The target is a multi-ubiquitin domain-containing protein from Sphingomonadaceae.

Target sequence: MSSNPTTFHGEPGDRKPVDWDDSSELHLHEDNGGVLHRFKTIRRGTLAELIDVVMDLPEDEQPRYSIQKAGDHRLEIGEIRALFSRPDFPGNKG

Starting nanobody, numbered sequentially along the chain: QVQLQESGGGLVQAGGSLRLSCAASGNTFSILSIGWYRQAPGKEREFVAAIDVDGDTNYADSVKGRFTISRDNAKNTVYLQMNSLKPEDTAVYYCASNRGRYWGQGTQVTVSS

Predicted complex (target, then binder):
């Protein structure tokens, strides 16, 4: 079944659909003892592409990164890992 | 999967120069930084220099002013220009991506006095 399930009336796998092609930015926290809101943009891509990039990093490096989705939503490592684990994550078959 | 291949090592006299290359292939979109590390016989591997995708560089104190790291955007290749070489720079030099997620096989640099 390669069809793209709908959000509320199709056969959704989970609660809300994810727009895996959402335009997003990968941000790195600047080092300084946890100073918030000091980010530099490292790369742009789709949400799915950037999740793949983060999840391929050394595990102890992963928390230094966040994904800023189009709009105002920012995903931290806990949310990134949860999205990676979803059955509908692109390429997550093995 | 990222593959890294070093080249450019060799024998050089003290005061001389070498340029190392690190060519990246595979899923290069996942590469956020490439760095150089070195290991001399009987010593622990140590950091030399790194460059990230936005061009920011970082150097070990022992090589600042003598080594320059740079990137060729079109070739997925990072270079380490090593000038004013000293016998203490003798080591196997490795490139690594993303602070050590993927490693090359290493290239020997030998600086004779």
């Amino acid at each position: 079944m390669s069809s793209n399930p709908t959000t509320f009336h199709g056969e959704p796998g989970d609660r809300k659909p994810v727009d895996w092609d959402d335009s997003s930015e990968l941000h790195l926290h600047e080092d300084n003892g946890g100073v918030l809101h000091r980010f530099k943009t490292i790369r742009r891509g789709t949400l799915a592409e950037l999740i793949d990039v983060v999840m391929d990093l050394p595990e102890d490096e992963q928390p230094r990164y966040s994904i800023q989705k189009a709009g105002d939503h920012r995903l931290e490592i806990g949310e990134i890992r949860a999205l990676f684990s979803r059955p509908d994550f692109p390429g997550n078959k093995g | 999967q990222v593959q890294l291949q070093e080249s450019g090592g060799g024998l050089v006299q003290a005061g001389g120069s070498l340029r190392l290359s690190c060519a990246a292939s595979g899923n290069t979109f996942s590469i956020l930084s490439i760095g150089w590390y070195r290991q001399a016989p009987g010593k622990e591997r140590e950091f030399v220099a790194a460059i990230d995708v936005d061009g920011d560089t970082n150097y070990a104190d022992s090589v600042k002013g003598r080594f320059t790291i740079s990137r060729d955007n079109a070739k997925n290749t990072v270079y380490l220009q090593m000038n004013s070489l000293k016998p203490e720079d003798t080591a196997v030099y490795y490139c690594a991506s993303n602070r050590g997620r993927y490693w090359g096989q290493g290239t020997q640099v030998t600086v004779s006095s």

All structures and outcomes here are model predictions, untested by experiment.

## Mutant 1: S30R and R99K

What happens when the binder takes S30R in CDR1 and R99K in CDR3? The mutant is predicted to bind better and becomes the parent.

S30 only grazes the target, whereas the longer, positive R30 forms salt bridges with D52 and D56 on a target helix. Binder I31 also gains a backbone hydrogen bond to target R43. K99 behaves like R99, pairing with target E61 near the like charge of R64. The new salt bridges are the likelier cause, though neither change is tested alone.

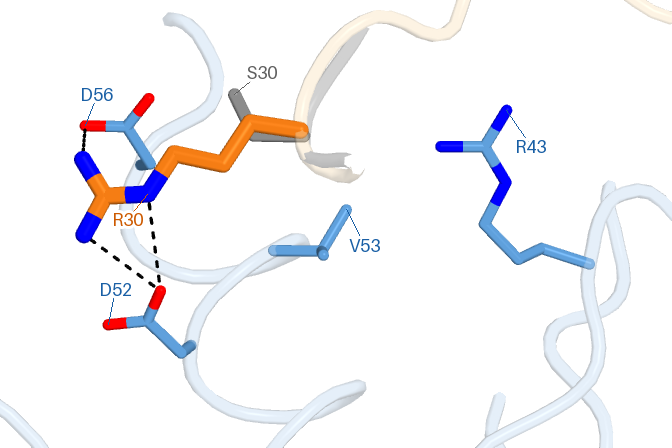
S30R with target R43, D52, V53 and D56, showing the old side chain in gray, the new in orange and the target's residues in blue. Only one of the repeated predictions is pictured each time, with dashes for its possible hydrogen bonds; a bond that most other predictions lack is treated as absent in the text.

## Mutant 2: V53I and D56Y

How does the binder's CDR2 respond to V53I and D56Y? The pair is expected to reduce affinity, so the parent stays.

I53 keeps touching target I42 and extends to R43. Y56, however, gives up a salt bridge to target K40 and hardly reaches that lysine, while binder I31 loses its hydrogen bond. These losses probably outweigh the added packing.

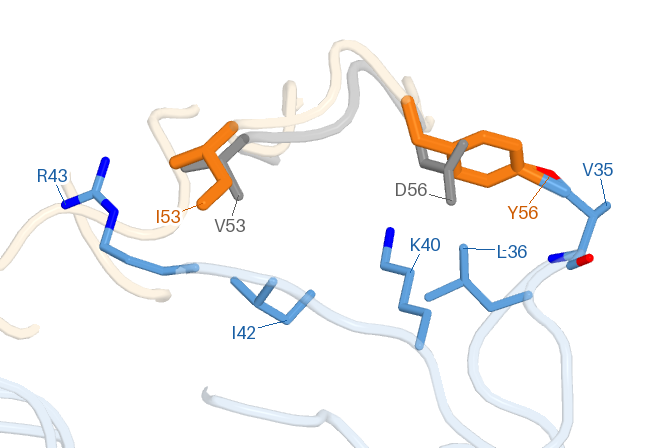
Binder V53I and D56Y near target K40, I42 and R43.

## Mutant 3: L32V and D56Y

What if binder D56Y comes with L32V in CDR1 instead? This mutant comes out far behind in the prediction and is dropped.

L32 lies against target L26, V53, L57 and Y65, while the shorter V32 meets only I42. Y56 now rests on target K40, but binder positions 54 and 56 both lose their salt bridges to it. A neutral ring may be a poor substitute for that charge pairing.

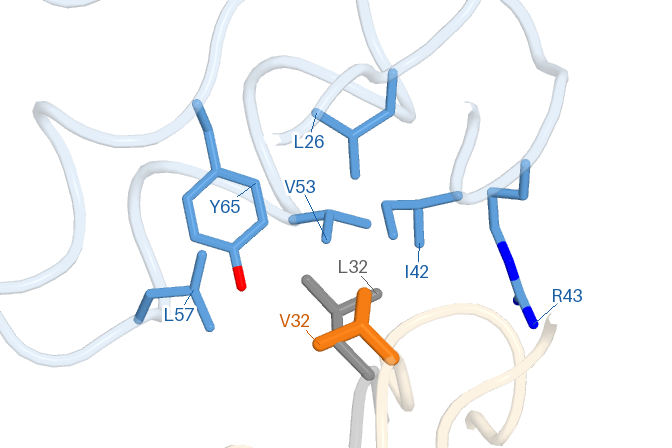
L32V among target L26, I42, V53, L57 and Y65.

## Mutant 4: F29G and D56S

What do two smaller residues, F29G and D56S, do for the binder? They are predicted to be very harmful, and the parent stands.

No reliable bound arrangement emerges, so only the old contacts offer clues. F29 in CDR1 nestles against target R43, E49, L50 and V53, and glycine has no side chain to fill that space. Serine also lacks the charge that binder D56 offers target K40. Either loss could matter.

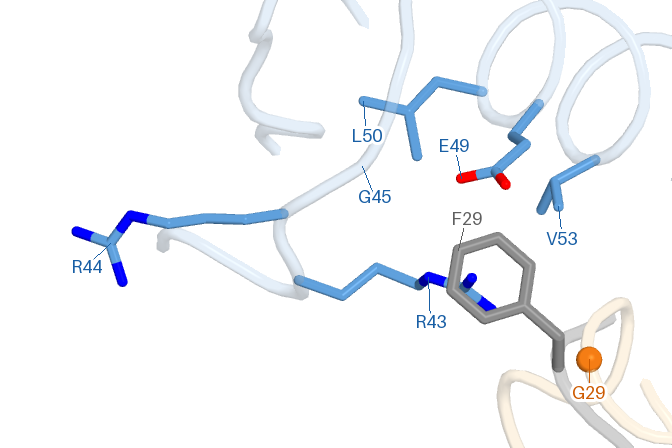
F29G beside target R43, E49, L50 and V53.

## Mutant 5: F29W and L32Y

How does CDR1 fare with the larger side chains of F29W and L32Y? It yields a mutant predicted to bind far worse, which is discarded.

The parent's F29 and L32 cover a largely nonpolar patch that includes target L50, V53 and L57. Bulkier rings with polar groups may fit it poorly, but the mutant's placement is too uncertain to show a clash.

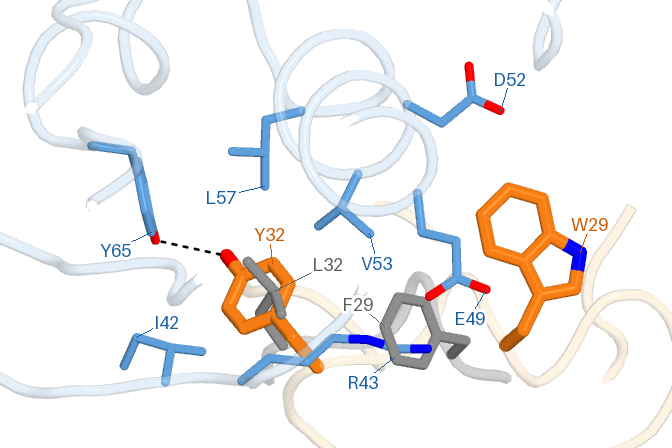
F29W and L32Y with target I42, R43, E49, V53, L57 and Y65.

## Mutant 6: D52Y and K99N

What follows when D52Y and K99N remove two binder charges? Affinity is expected to fall sharply, and neither change is kept.

In the parent, binder D52 pairs with target K40, and K99 with target E61. The mutant cannot be placed with confidence, perhaps because neutral residues forfeit salt bridges in two loops at once.

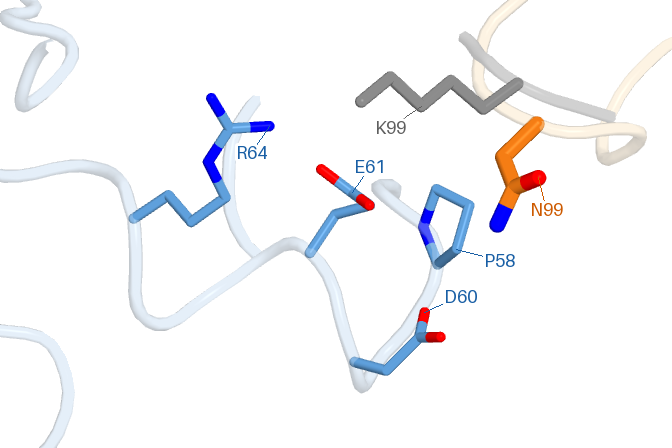
K99N, overlaid on the parent's pose, near target P58, D60, E61 and R64.

## Mutant 7: D56W and R101H

Where do D56W and R101H leave the binder? It is far inferior by the score, so the parent remains.

H101 in CDR3 preserves arginine's packing against target D56 and P58 and its hydrogen bond to the target backbone, but not its salt bridge to that aspartate. W56 leans on target K40, which loses its bridges to binder positions 54 and 56. Binder Y102 also loses packing. Contact alone seems unable to replace the complementary charges.

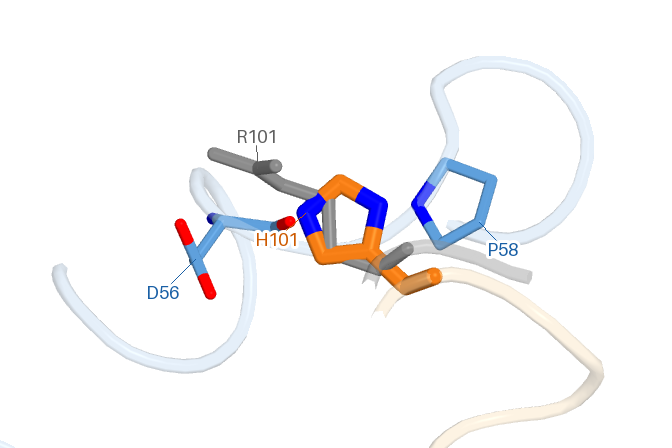
R101H beside target D56 and P58.

## Mutant 8: R30A and D56H

Do R30A and D56H help or hinder the binder? Together they are expected to reduce affinity greatly, and both are set aside.

Alanine cannot reproduce R30's salt bridges to target D52 and D56, and a mostly neutral histidine is a poor partner for target K40. This reasoning rests on the parent, since the mutant has no dependable modelled complex.

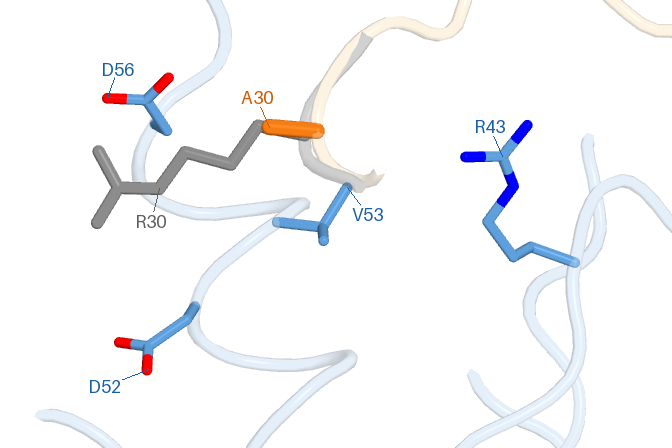
R30A with target R43, D52, V53 and D56.

## Mutant 9: L32V and D54P

What happens when L32V returns alongside D54P in CDR2? The mutant comes out ahead in the prediction and is the new parent.

V32 touches target I42 and L57, giving up L26, V53 and Y65. P54 surrenders a salt bridge to target K40 but sits against both K40 and I42. Proline's nonpolar ring may suit this strand and steady the loop, while binder D52 and D56 remain to balance the lysine. L32V also appears in mutant 3, so the accompanying change evidently matters.

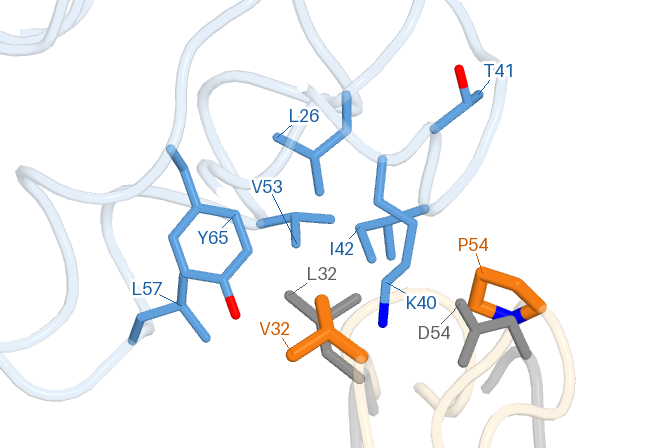
L32V and D54P with target L26, K40, I42, V53, L57 and Y65.

## Mutant 10: R30S and P54E

How does the reversal R30S work out together with P54E? The result is predicted to bind much worse, leaving the parent in place.

S30 merely brushes the target helix, without the salt bridges to its D52 and D56. E54 touches target K40 and hydrogen-bonds to the backbone of T41, but loses I42 and forms no salt bridge despite its charge. Both changes may contribute.

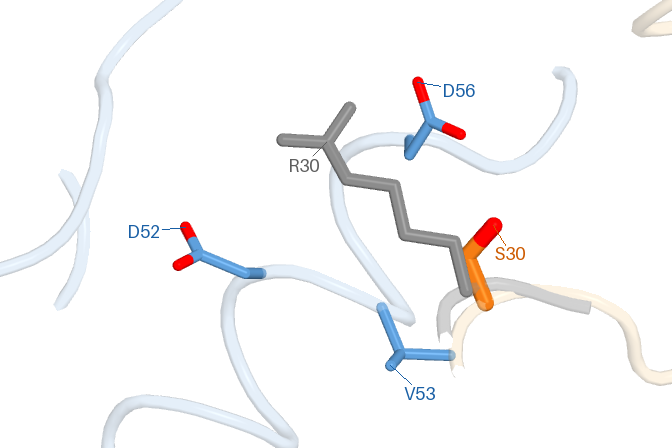
R30S facing target D52, V53 and D56.

## Mutant 11: T28P and Y102W

What about T28P in CDR1 with Y102W in CDR3? The combination is predicted to be strongly harmful and is not carried forward.

Position 28 scarcely reaches target R43 either way. W102 still lies against target D56 but loses tyrosine's hydrogen bond to it. Binder R101 slips off target P58, and R30 shifts its packing along the helix. The missing hydrogen bond may be responsible, though proline could also distort CDR1.

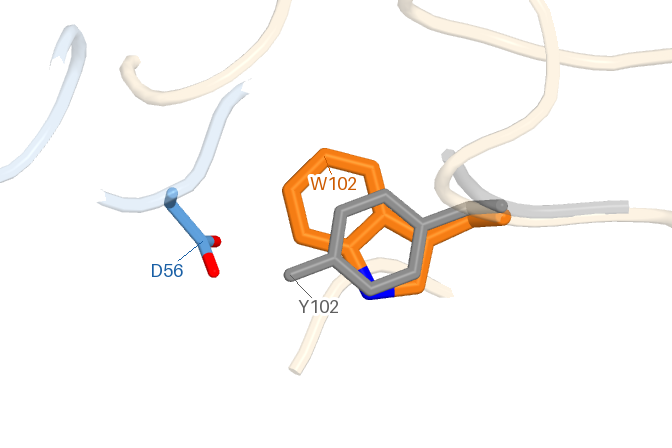
Y102W next to target D56.

## Mutant 12: P54Q and R101Y

Which way do P54Q and R101Y move the design? It falls far behind in the prediction, and the parent is retained.

The model finds no trustworthy way to seat this mutant. Glutamine removes the proline ring that meets target K40 and I42, while tyrosine cannot supply R101's positive charge to target D56. Either is a plausible cause.

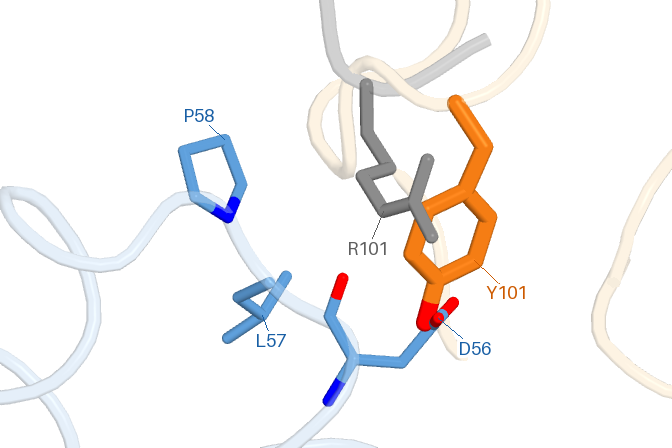
R101Y, overlaid on the parent's pose, with target D56, L57 and P58.

## Mutant 13: P54V and N98L

What comes of the hydrophobic changes P54V and N98L? They are expected to reduce affinity steeply and are rejected.

N98 in CDR3 rests on target L57, and P54 on target K40 and I42. Nonpolar replacements look reasonable there, yet the mutant's position on the target becomes uncertain. The contacts do not explain this result.

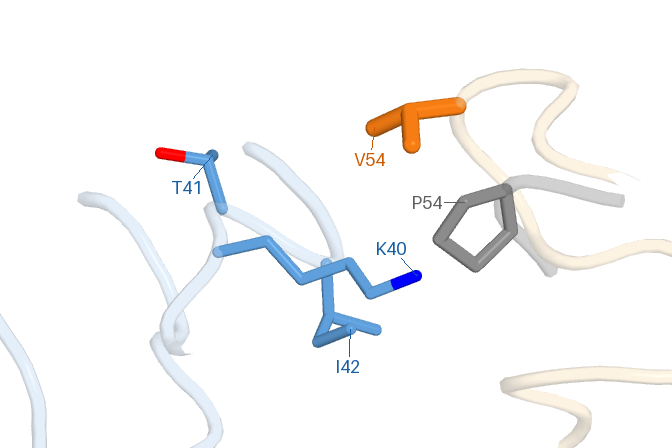
P54V beside target K40, T41 and I42.

## Mutant 14: F29I and V32L

How does reshaping CDR1 with F29I and V32L turn out? The mutant is greatly inferior by the score, so the parent continues.

No convincing complex is predicted. V32 touches target I42 and L57, and earlier parents accommodate leucine in its place. Suspicion therefore falls on F29I, whose branched side chain may not match the flat ring's fit against target R43, E49, L50 and V53.

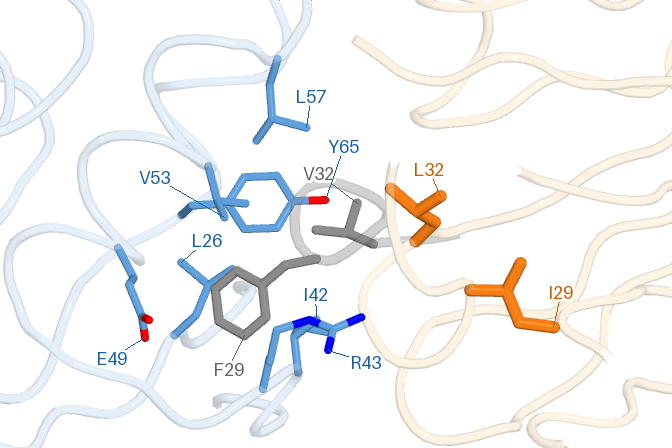
F29I and V32L, overlaid on the parent's pose, near target I42, R43, E49, V53 and L57.

## Mutant 15: K99S and Y102N

What is the effect of shortening two CDR3 side chains through K99S and Y102N? The mutant is predicted to bind far worse and goes no further.

Serine cannot make K99's salt bridge to target E61, and asparagine may be too short to copy Y102's hydrogen bond and packing at target D56. The mutant's own contacts cannot be reliably modelled.

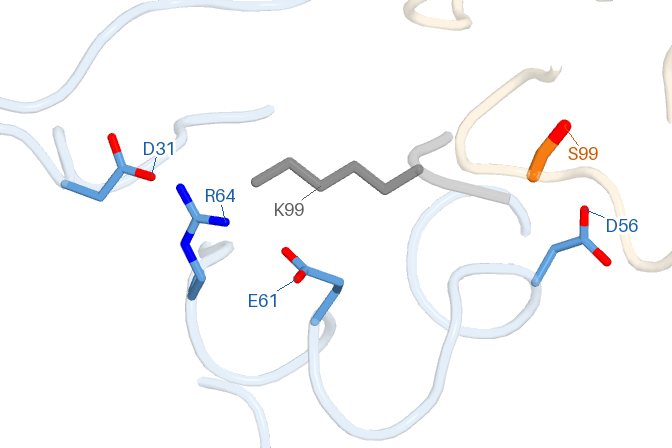
K99S, overlaid on the parent's pose, with target D31, D56, E61 and R64.

## Mutant 16: S33E and V53I

What if binder V53I is paired with S33E in CDR1? The pair is expected to enhance affinity, and this mutant becomes the parent.

As in mutant 2, isoleucine's extra carbon extends the packing from target I42 to R43, but now binder D56 is intact. That added contact may explain the gain. Neither S33 nor E33 touches the target steadily, so the contacts reveal no role for that change.

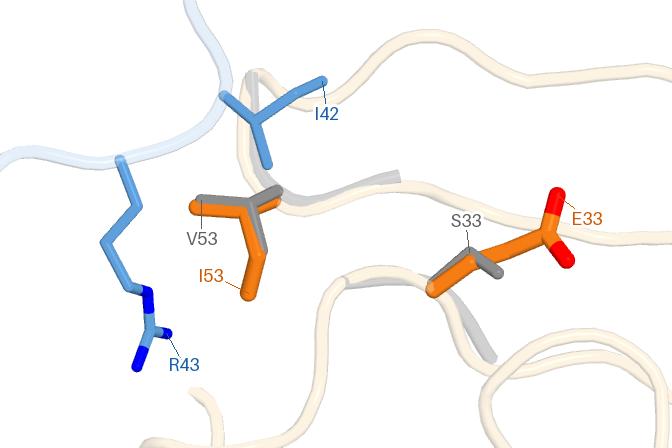
Binder V53I and S33E with target I42 and R43.

## Mutant 17: V32M and P54N

How do V32M and P54N compare with the parent? They come out far behind in the prediction and are not adopted.

M32 reaches target L26 and V53 as well as I42. N54 hydrogen-bonds to the backbone of target T41 but gives up proline's packing against K40 and I42. As in mutant 10, that bond may be a poor exchange, although methionine could carry its own cost.

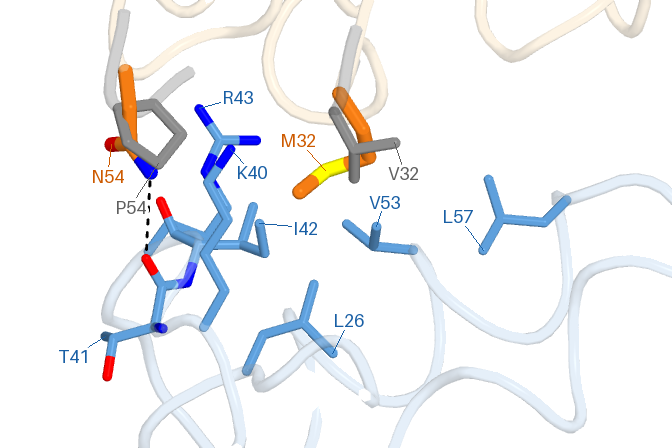
V32M and P54N among target L26, K40, T41, I42 and V53.

## The resulting design

Mutant 16 is the best overall and is predicted to bind far better than the starting nanobody. It carries S30R, L32V, S33E, V53I, D54P and R99K.

Final sequence: QVQLQESGGGLVQAGGSLRLSCAASGNTFRIVEIGWYRQAPGKEREFVAAIDIPGDTNYADSVKGRFTISRDNAKNTVYLQMNSLKPEDTAVYYCASNKGRYWGQGTQVTVSS

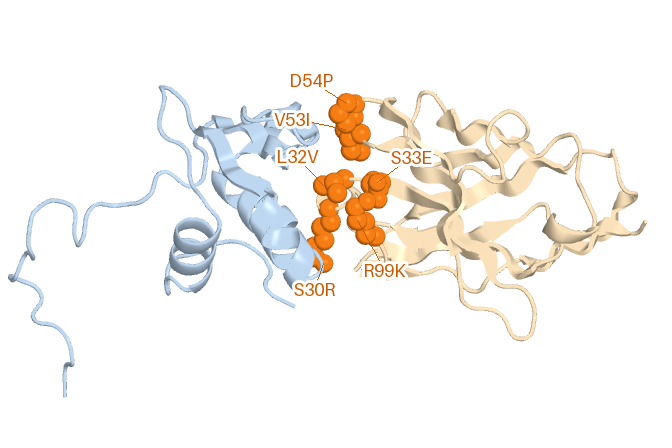
The final complex, with the target pale blue, the binder pale orange and side chains that differ from the start as orange spheres.

## What this target wants

The predictions favor close nonpolar packing combined with complementary charges. Binder F29 fits against target R43, E49, L50 and V53, while the nonpolar V32, I53 and P54 gather around target I42. Acidic binder residues at 52 and 56 pair with target K40. Arginines at 30 and 101 and the hydrogen-bonding Y102 converge on target D56, with R30 also reaching target D52. Binder N98 and K99 lie against target L57 and E61, respectively.

The predictions disfavor removing those charges, replacing F29 or Y102, putting aromatic rings at binder 56, or exchanging P54 once it is present. Because every mutant carries two changes, each preference for a single position remains an inference.